# Designing a minibinder against UPF0102 protein F2700_09970

The target is UPF0102 protein F2700_09970 from Actinomycetota, or possibly one domain of it.

Target sequence: MGRANQVRGAYGEGLVAEWYEARGYTVLDRNWRHGRMGEIDLVVEREPGWVVFCEVKTRSTAAFGHPWEAIGPDKLLRMRRLALAWMADHGRSRDRVRIDAAAVLGGAIEVLHGI

Starting binder sequence: SNEEALKEAILALYHLFNALLKHAKSEEVKKRAAEAFKKYVKELKEYAGKSPEEIKKAANSLWRKFVKEFERINSQ

The predicted pose of the binder on its target:
Amino acid sequence: MGRANQVRGAYGEGLVAEWYEARGYTVLDRNWRHGRMGEIDLVVEREPGWVVFCEVKTRSTAAFGHPWEAIGPDKLLRMRRLALAWMADHGRSRDRVRIDAAAVLGGAIEVLHGI
Amino acid sequence: SNEEALKEAILALYHLFNALLKHAKSEEVKKRAAEAFKKYVKELKEYAGKSPEEIKKAANSLWRKFVKEFERINSQ
């Protein structure tokens, strides 16, 4: 049960990482944890001066809607705090943060950029 | 503080709203979505004086309601 969800999550994250790479992004980090605050699924970059943090939701159905339903205000605020922690930890505090959300349904990927 | 939590929640809602509008099919959908969104922001502001936890819960609930309404508007 938990292993099946974990495998689905890892598969979905891999698909999203490939999706970014096909578009010229470099993956900087995956599943980065910051204490009890939580973890960041993917960290990628392409444009100079921008670091992108992506939350990945792998779905077996459309029951939970599109990516924008998966990230509400509370989650967005937490993701921003995690992103700032990652930036500080990696000496990137001068750069800008972009938050993305990706939904994976089957092999299809939908990404909401810049939230 | 309670005021800071409310300001953060409102700013987060505007960020999410602006991102969601990129998925609107037409200018008419954007206008209808903005009208609906204003109602939810107004409702959240009634949580002034509530605890940060109550404000966060309300903001999450209102966002989910708005997204469902947006989907109905954008699918018509």
């Amino acid at each position: 049960m938990g292993r099946a969800n974990q495998v689905r999550g890892a598969y979905g994250e891999g698909l999203v990482a490939e999706w970014y790479e096909a578009r010229g992004y470099t993956v900087l980090d995956r599943n980065w944890r910051h204490g009890r605050m939580g973890e960041i699924d993917l960290v990628v970059e392409r444009e100079p001066g921008w670091v992108v943090f992506c939350e990945v939701k792998t779905r077996s159905t459309a029951a939970f809607g599109h990516p924008w339903e998966a990230i509400g205000p509370d989650k967005l605020l937490r993701m921003r705090r995690l992103a700032l922690a990652w930036m500080a930890d990696h000496g990137r505090s001068r750069d800008r943060v972009r938050i993305d959300a990706a939904a994976v349904l089957g092999g299809a990927i939908e990404v909401l950029h810049g939230i | 503080s309670n005021e800071e939590a409310l300001k953060e929640a409102i700013l987060a809602l505007y960020h999410l709203f602006n991102a969601l509008l990129k998925h609107a099919k037409s200018e008419e959908v954007k206008k209808r979505a903005a009208e609906a969104f204003k109602k939810y922001v107004k409702e959240l502001k009634e949580y002034a004086g509530k605890s940060p936890e109550e404000i966060k819960k309300a903001a999450n609930s209102l966002w989910r309601k708005f997204v469902k309404e947006f989907e109905r508007i954008n699918s018509q």

Every structure here, and every rise, fall or lack of change in affinity, is computed rather than measured.

## Glu8→Pro/Lys56→His/Asn60→Arg/Lys68→Arg

What do these mutations in binder helices 1 and 3 do together?

Predicted affinity decreases sharply, and the variant cannot be placed reliably on the target. In the starting design, Glu8 rests against target Leu77 and forms a salt bridge with Arg81, while Asn60 hydrogen-bonds to the backbone of target Asp74. Either loss could matter, as could a helix-distorting proline. The starting design remains the incumbent, the best so far.

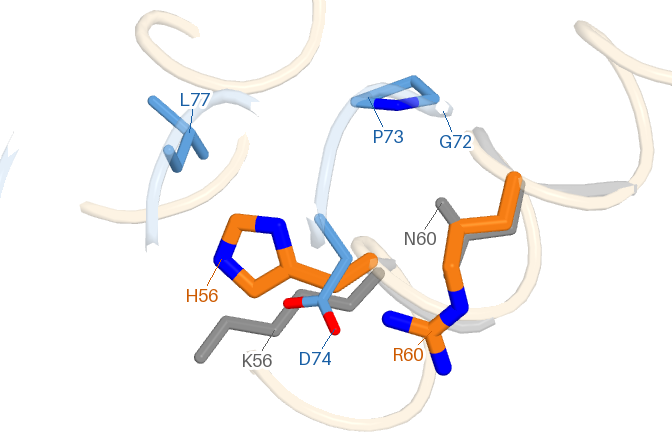
Asn60→Arg and Lys56→His overlaid on the starting pose near target Gly72, Pro73, Asp74 and Leu77, with old side chains gray, new ones orange and target residues blue. These views use one predicted model apiece and draw its polar contacts as dashes; only those that persist from model to model count as bonds in the text.

## Lys56→Met

How does methionine compare with lysine here in helix 3?

It increases predicted affinity, and the variant becomes the incumbent. Lys56 sits close to the target's Arg81, another positive charge. The uncharged methionine lies against target Pro73 and Asp74, and binder Asn60 gains packing and a further hydrogen bond with Asp74. Replacing repulsion with close contact probably explains the gain.

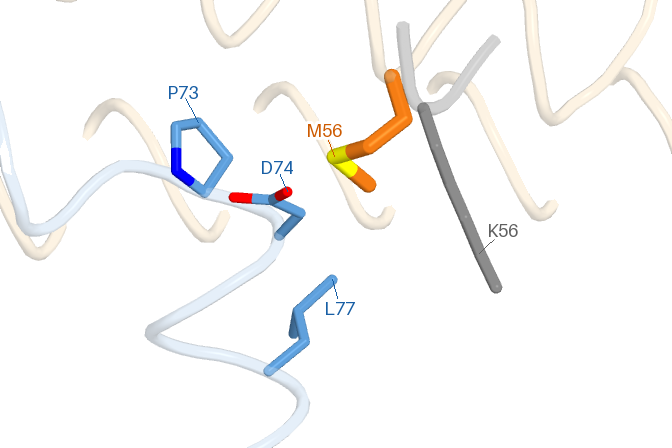
Lys56→Met beside target Pro73, Asp74 and Leu77.

## Glu8→Gln

What happens when this helix 1 glutamate becomes an amide?

Predicted affinity is essentially unchanged, so Glu8 stays. In the incumbent it leans on target Leu77 but no longer shows the salt bridge to Arg81. Glutamine only grazes Leu77, suggesting that neither the charge nor this contact contributes much.

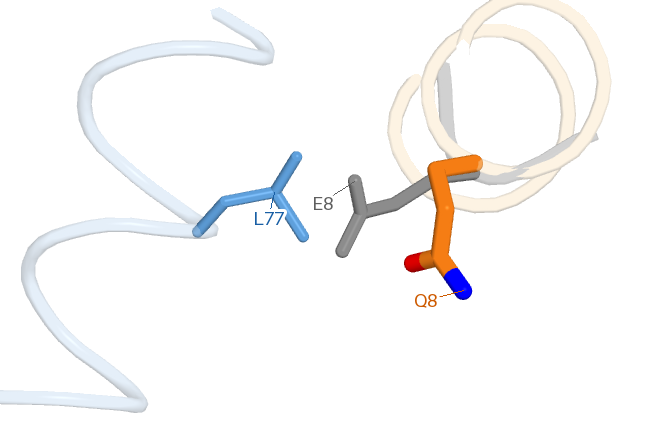
Glu8→Gln next to target Leu77.

## Glu8→Arg/Leu16→Asn/Met56→Leu/Asn60→Pro

How does the binder respond to these changes across helices 1 and 3?

A large decrease in predicted affinity follows, with no dependable pose, and the variant is dropped. Binder Leu16 fits against the target's Gly72, Pro73, Leu76 and Ile115, a nonpolar patch that should suit asparagine poorly. Proline at 60 cannot reproduce the hydrogen bonds to target Asp74 and may bend helix 3. The individual effects cannot be separated.

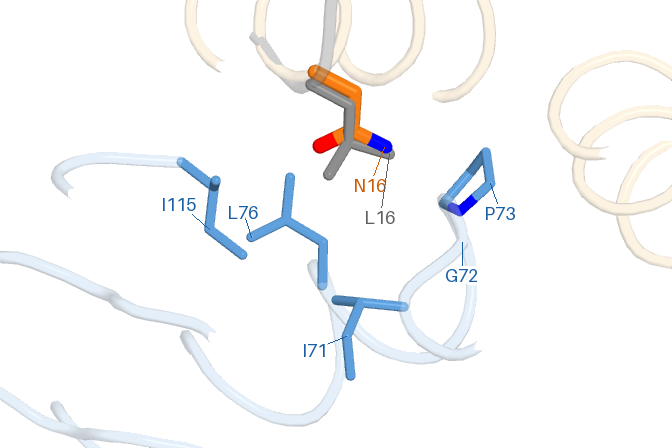
Leu16→Asn superimposed on the incumbent's pose, with target Ile71, Gly72, Pro73, Leu76 and Ile115.

## Trp63→Leu

What is the effect of leucine in place of the helix 3 tryptophan?

Predicted affinity decreases steeply, and no convincing complex emerges. Trp63 hydrogen-bonds to the target backbone at Trp68 and Ile71 and lies across Gly72 and Pro73. Leucine has neither a hydrogen-bonding side chain nor a broad, flat ring, and this loop appears to call for one or both. Tryptophan is kept.

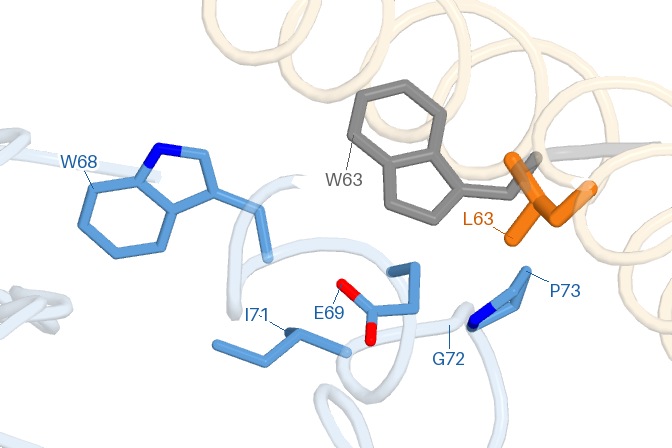
Trp63→Leu with target Trp68, Glu69, Ile71, Gly72 and Pro73.

## Lys68→Leu

How does leucine fare toward the end of helix 3?

Predicted affinity holds about steady, and the incumbent stands. Binder Lys68 rests on target Glu69, which leucine hardly reaches. Although the lysine has an opposite charge nearby, it seems to add little in this design.

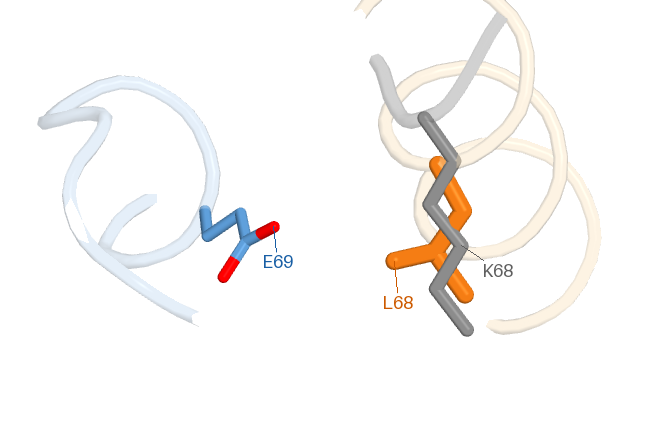
Lys68→Leu near target Glu69.

## Leu16→Lys

What does lysine do in the middle of helix 1?

It greatly decreases predicted affinity and leaves the pose uncertain, so Leu16 is retained. Lysine would bring a charge among the target's Gly72, Pro73, Leu76 and Ile115, none of which can balance it. The cost of taking that charge out of water is a likely cause.

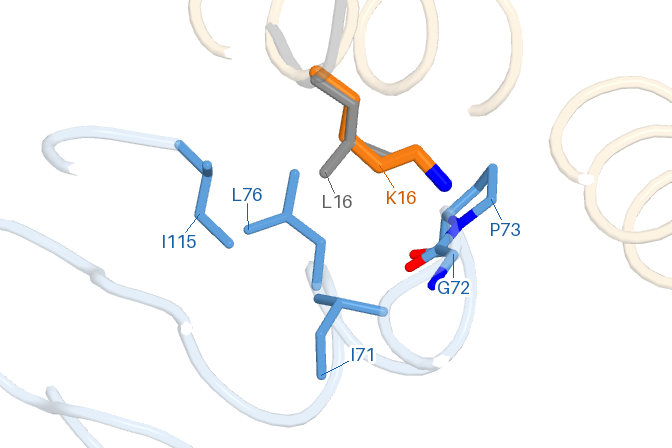
Leu16→Lys overlaid on the incumbent's pose among target Ile71, Gly72, Pro73, Leu76 and Ile115.

## Leu13→Gly/Ala19→His/His23→Leu/Ala59→Phe

What comes of changing these side chains at once?

Predicted affinity decreases heavily, no trustworthy pose is found, and nothing is carried forward. In the incumbent, Leu13 and Ala59 touch target Pro73, Ala19 touches Ile115, and His23 touches Leu112. Glycine removes a nonpolar contact, while histidine and phenylalanine add rings where only methyl groups sit. A gap, crowding or both could be responsible.

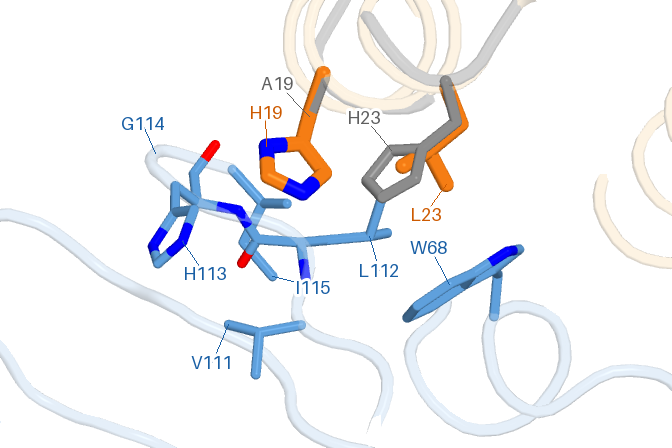
Ala19→His and His23→Leu laid over the incumbent's pose, with target Trp68 and the stretch from Val111 to Ile115.

## Asn60→Arg

What does this helix 3 mutation do on its own?

The decrease in predicted affinity is large, and Asn60 stays. Arginine forms a salt bridge with target Asp74, but asparagine's hydrogen bonds to that residue, including the one to its backbone, disappear. Binder Trp63 also loses contact with target Gly72. The short amide's precise fit seems to be worth more than the charge pair.

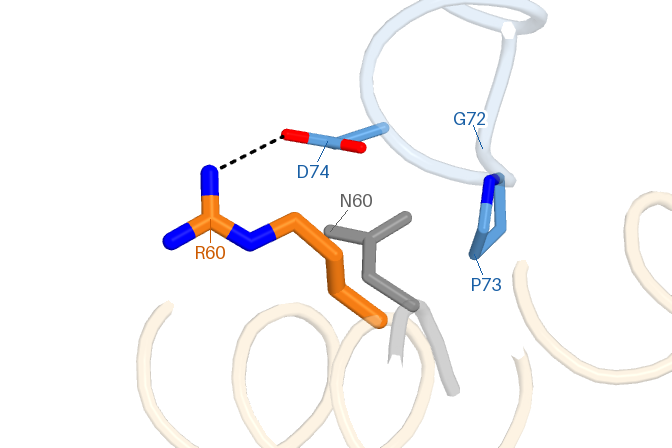
Asn60→Arg beside target Gly72, Pro73 and Asp74.

## Glu8→Phe/Leu16→Phe/Leu20→Asn/Asn60→Ile

How does this mix of aromatic, polar and branched replacements perform?

Predicted affinity decreases drastically, without a credible pose, and the incumbent is unchanged. Phenylalanine may be too bulky for Leu16's place between target Pro73 and Ile115. Asparagine at 20 puts a polar group where leucine meets target Trp68, and isoleucine at 60 gives up the hydrogen bonds to Asp74. Any of these could contribute.

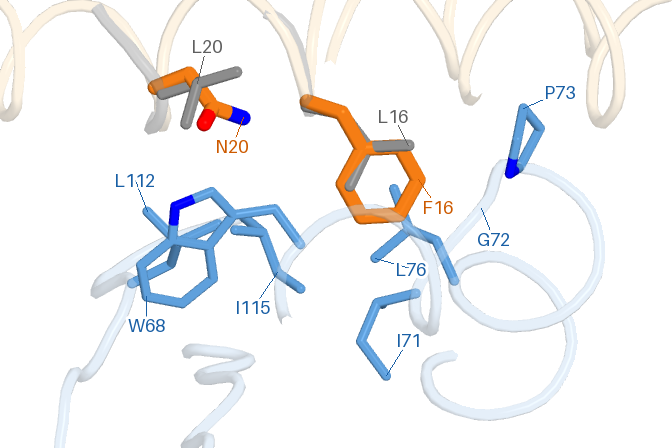
Leu16→Phe and Leu20→Asn on the incumbent's pose, with target Trp68, Ile71, Gly72, Pro73, Leu76, Leu112 and Ile115.

## His15→Leu/Leu16→Asn/Leu20→Glu/Asn60→Ile

What results from rearranging polar and nonpolar residues this way?

The variant shows a major decrease in predicted affinity, lacks a reliable pose and is discarded. His15 only brushes target Leu76, Arg80 and Ile115, whereas Leu16 and Leu20 sit firmly on nonpolar target surface. Making both leucines polar while removing Asn60's hydrogen bonds plausibly outweighs anything leucine at 15 could offer.

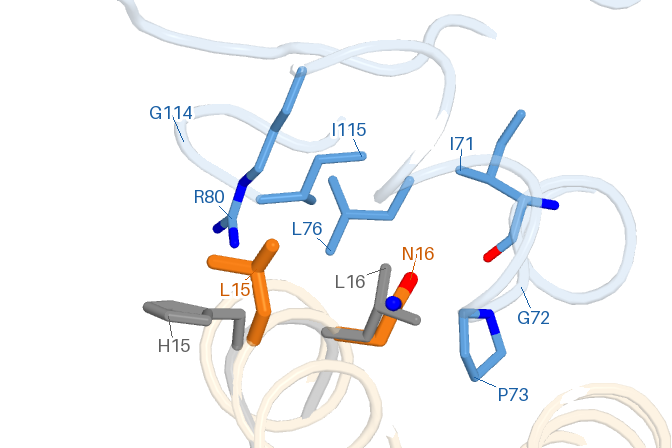
Leu16→Asn and His15→Leu superimposed on the incumbent's pose, near target Pro73, Leu76, Arg80 and Ile115.

## Leu16→Thr

How does threonine compare with leucine at this helix 1 position?

Predicted affinity decreases, though less than with lysine, and leucine remains. Threonine still touches target Gly72 but loses Pro73, Leu76 and Ile115. Shorter and more polar, it apparently cannot span the patch. Both single mutations here point to a need for nonpolar reach.

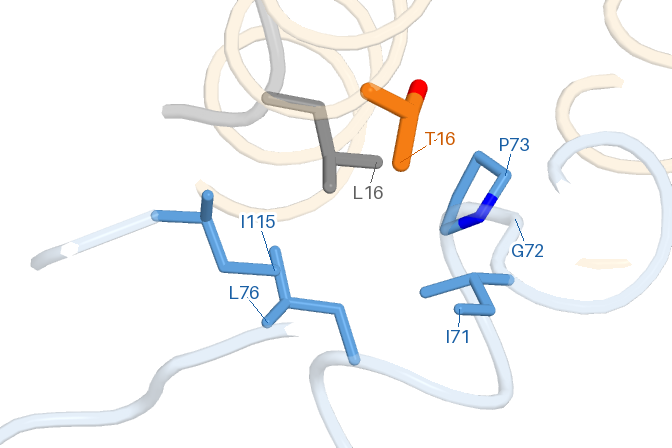
Leu16→Thr among target Ile71, Gly72, Pro73, Leu76 and Ile115.

## Ala59→Gly

What follows from removing this methyl group in helix 3?

Predicted affinity increases substantially, making this variant the incumbent. Alanine presses on target Pro73, while glycine scarcely meets it. Elsewhere, binder Asn60 now contacts Pro73, Trp63 and Arg64 contact target Glu69, and binder Glu71 no longer lies near Glu69's like charge. Glycine usually destabilizes a helix, but here the extra room may let helix 3 settle better against the target.

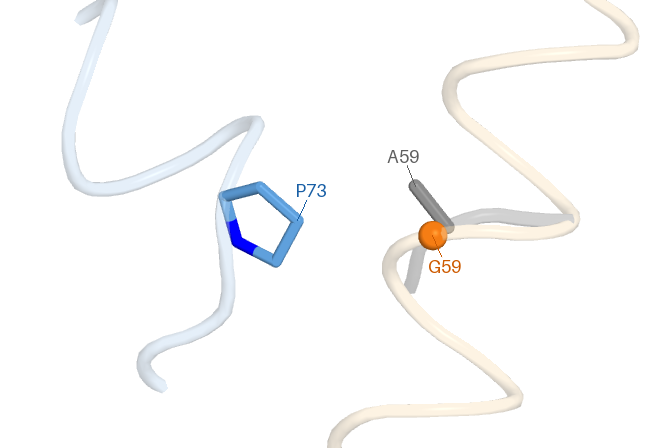
Ala59→Gly next to target Pro73.

## Ala12→Phe/His15→Glu/Gly59→Ala/Arg64→Asp

What do these mutations in helices 1 and 3 add up to?

They bring a severe decrease in predicted affinity, with no well-defined pose, and are set aside. Phenylalanine could crowd target Pro73 and Leu77, which Ala12 already touches. Aspartate at 64 would put a negative charge beside target Glu69, and alanine at 59 reverses the previous gain. None can be singled out.

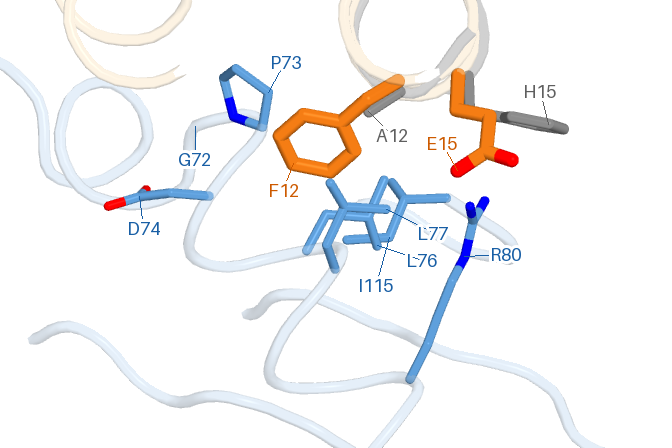
Ala12→Phe and His15→Glu overlaid on the incumbent's pose, near target Pro73, Leu76, Leu77, Arg80 and Ile115.

## Leu20→Phe

What does an aromatic ring do at this spot in helix 1?

It decreases predicted affinity, so Leu20 is kept. Phenylalanine maintains the contact with target Trp68 and adds Leu112. However, binder His23 loses Trp68 and its hydrogen bond to the target's Val111 backbone, Ala12 loses target Leu77, and binder Glu71 again approaches target Glu69. The larger ring seems to gain locally while shifting the wider interface.

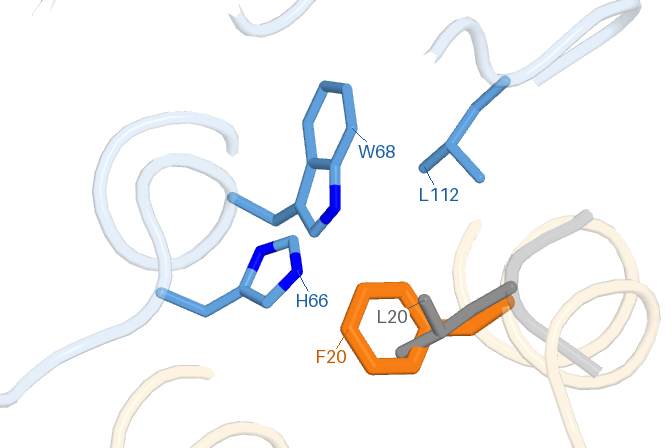
Leu20→Phe with target His66, Trp68 and Leu112.

## His15→Asn/His23→Lys/Ala33→Ser/Lys68→Arg

How does the binder fare with mutations in all three helices?

Predicted affinity increases, and the whole set passes into the new incumbent. Lys23 keeps histidine's contact with target Leu112 and its hydrogen bond to the Val111 backbone, but not the contact with Trp68. Arg68 preserves the salt bridge that Lys68 has by now formed with target Glu69. Asn15 stays at the fringe, and Ser33 in helix 2 has no consistent target contact. These contacts do not explain the gain, and no one mutation can be credited.

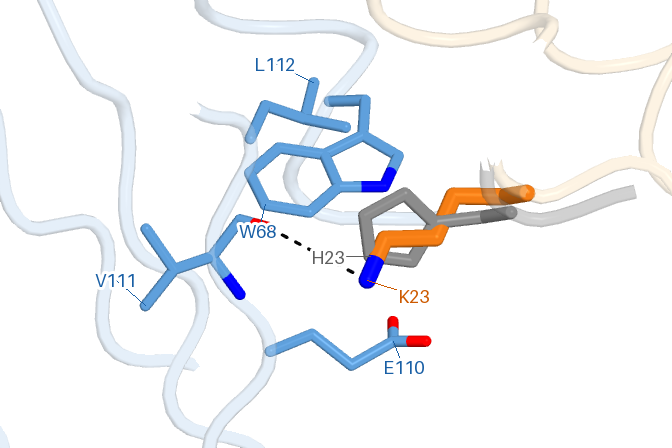
His23→Lys beside target Trp68, Glu110, Val111 and Leu112.

## Ala9→Ile

What difference does isoleucine make early in helix 1?

There is little difference in predicted affinity, and Ala9 stays. Isoleucine sits against target Pro73, which alanine only skims. Binder Leu20 also gains target Leu112, while Met56 loses a contact with target Leu77, so the changes may cancel.

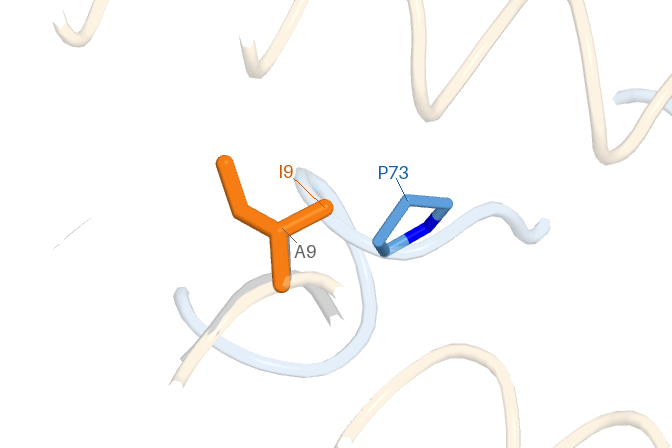
Ala9→Ile near target Pro73.

## Arg64→Lys

How do these two basic residues compare in helix 3?

Predicted affinity remains about level, leaving Arg64 in place. Both rest against target Glu69, so either long, positive side chain seems adequate. A new salt bridge between binder Lys23 and target Glu110 brings no evident benefit.

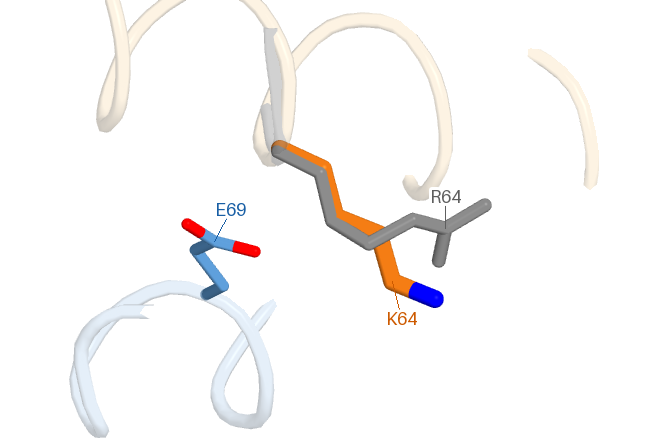
Arg64→Lys beside target Glu69.

## Lys22→Tyr/Lys23→Ile/Gly59→Ile/Trp63→Met

What happens with these replacements in helices 1 and 3?

Predicted affinity decreases by a wide margin, the pose is unresolved, and the incumbent stands. Lys22 has only a glancing contact with target His113, but the other residues are more engaged. Methionine cannot replicate Trp63's hydrogen bonds to the target backbone, and isoleucine at 23 cannot replicate lysine's. Isoleucine at 59 also adds bulk beside target Pro73, where glycine outperforms even alanine. Several of these may contribute.

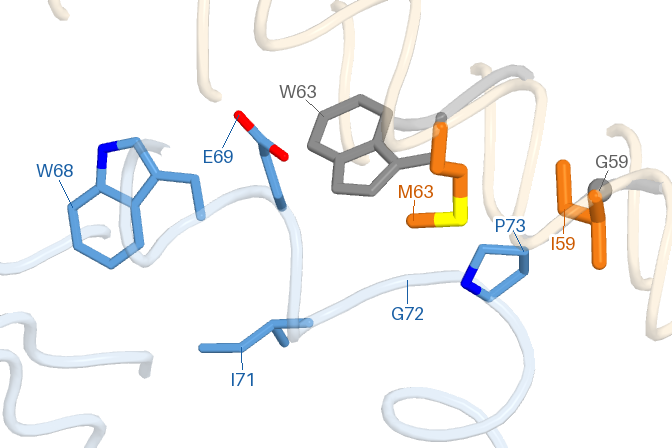
Trp63→Met and Gly59→Ile laid over the incumbent's pose, with target Trp68, Glu69, Ile71, Gly72 and Pro73.

## What does this target want from a binder?

The best design carries His15→Asn/His23→Lys/Ala33→Ser/Lys56→Met/Ala59→Gly/Lys68→Arg. Its interface is modelled with confidence, and its predicted affinity is far above that of the starting design.

Final binder sequence: SNEEALKEAILALYNLFNALLKKAKSEEVKKRSAEAFKKYVKELKEYAGKSPEEIMKAGNSLWRKFVREFERINSQ

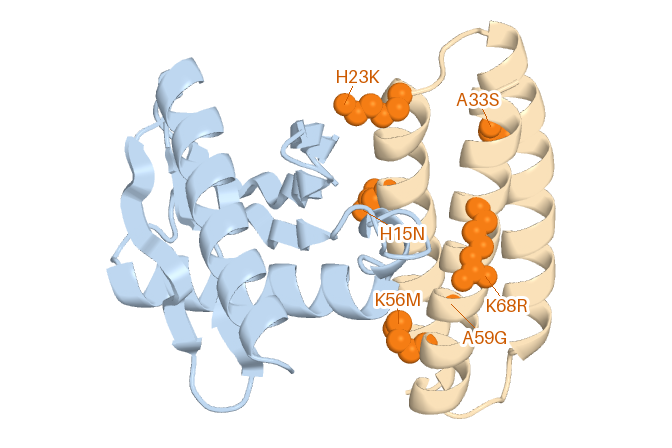
The final complex, with the target pale blue, the binder pale orange and side chains that differ from the start as orange spheres.

The predictions favor a close fit between binder helix 3 and the target's stretch from Trp68 to Leu77. That means tryptophan at 63 and asparagine at 60 to hydrogen-bond with the target backbone, glycine at 59 to leave room by Pro73, and uncharged methionine at 56 against Pro73, Asp74 and Leu77. Binder Arg64, Val67 and Arg68 surround target Glu69, though lysine serves equally at 64 and leucine was tolerated at 68 in an earlier incumbent.

On helix 1, they favor medium-sized nonpolar side chains, with Leu16 spanning target Gly72, Pro73, Leu76 and Ile115, and Leu20 against Trp68. Binder Ala12, Leu13 and Ala19 complete this face, and Lys23 bonds to the target's Val111 backbone, although none of these is tested alone. Positions 8 and 9 appear more permissive.

The predictions argue against charged or short polar residues at 16, extra bulk at 20 or 59, lysine at 56 near target Arg81, and giving up the backbone hydrogen bonds at 60 or 63, even when a salt bridge is gained in return.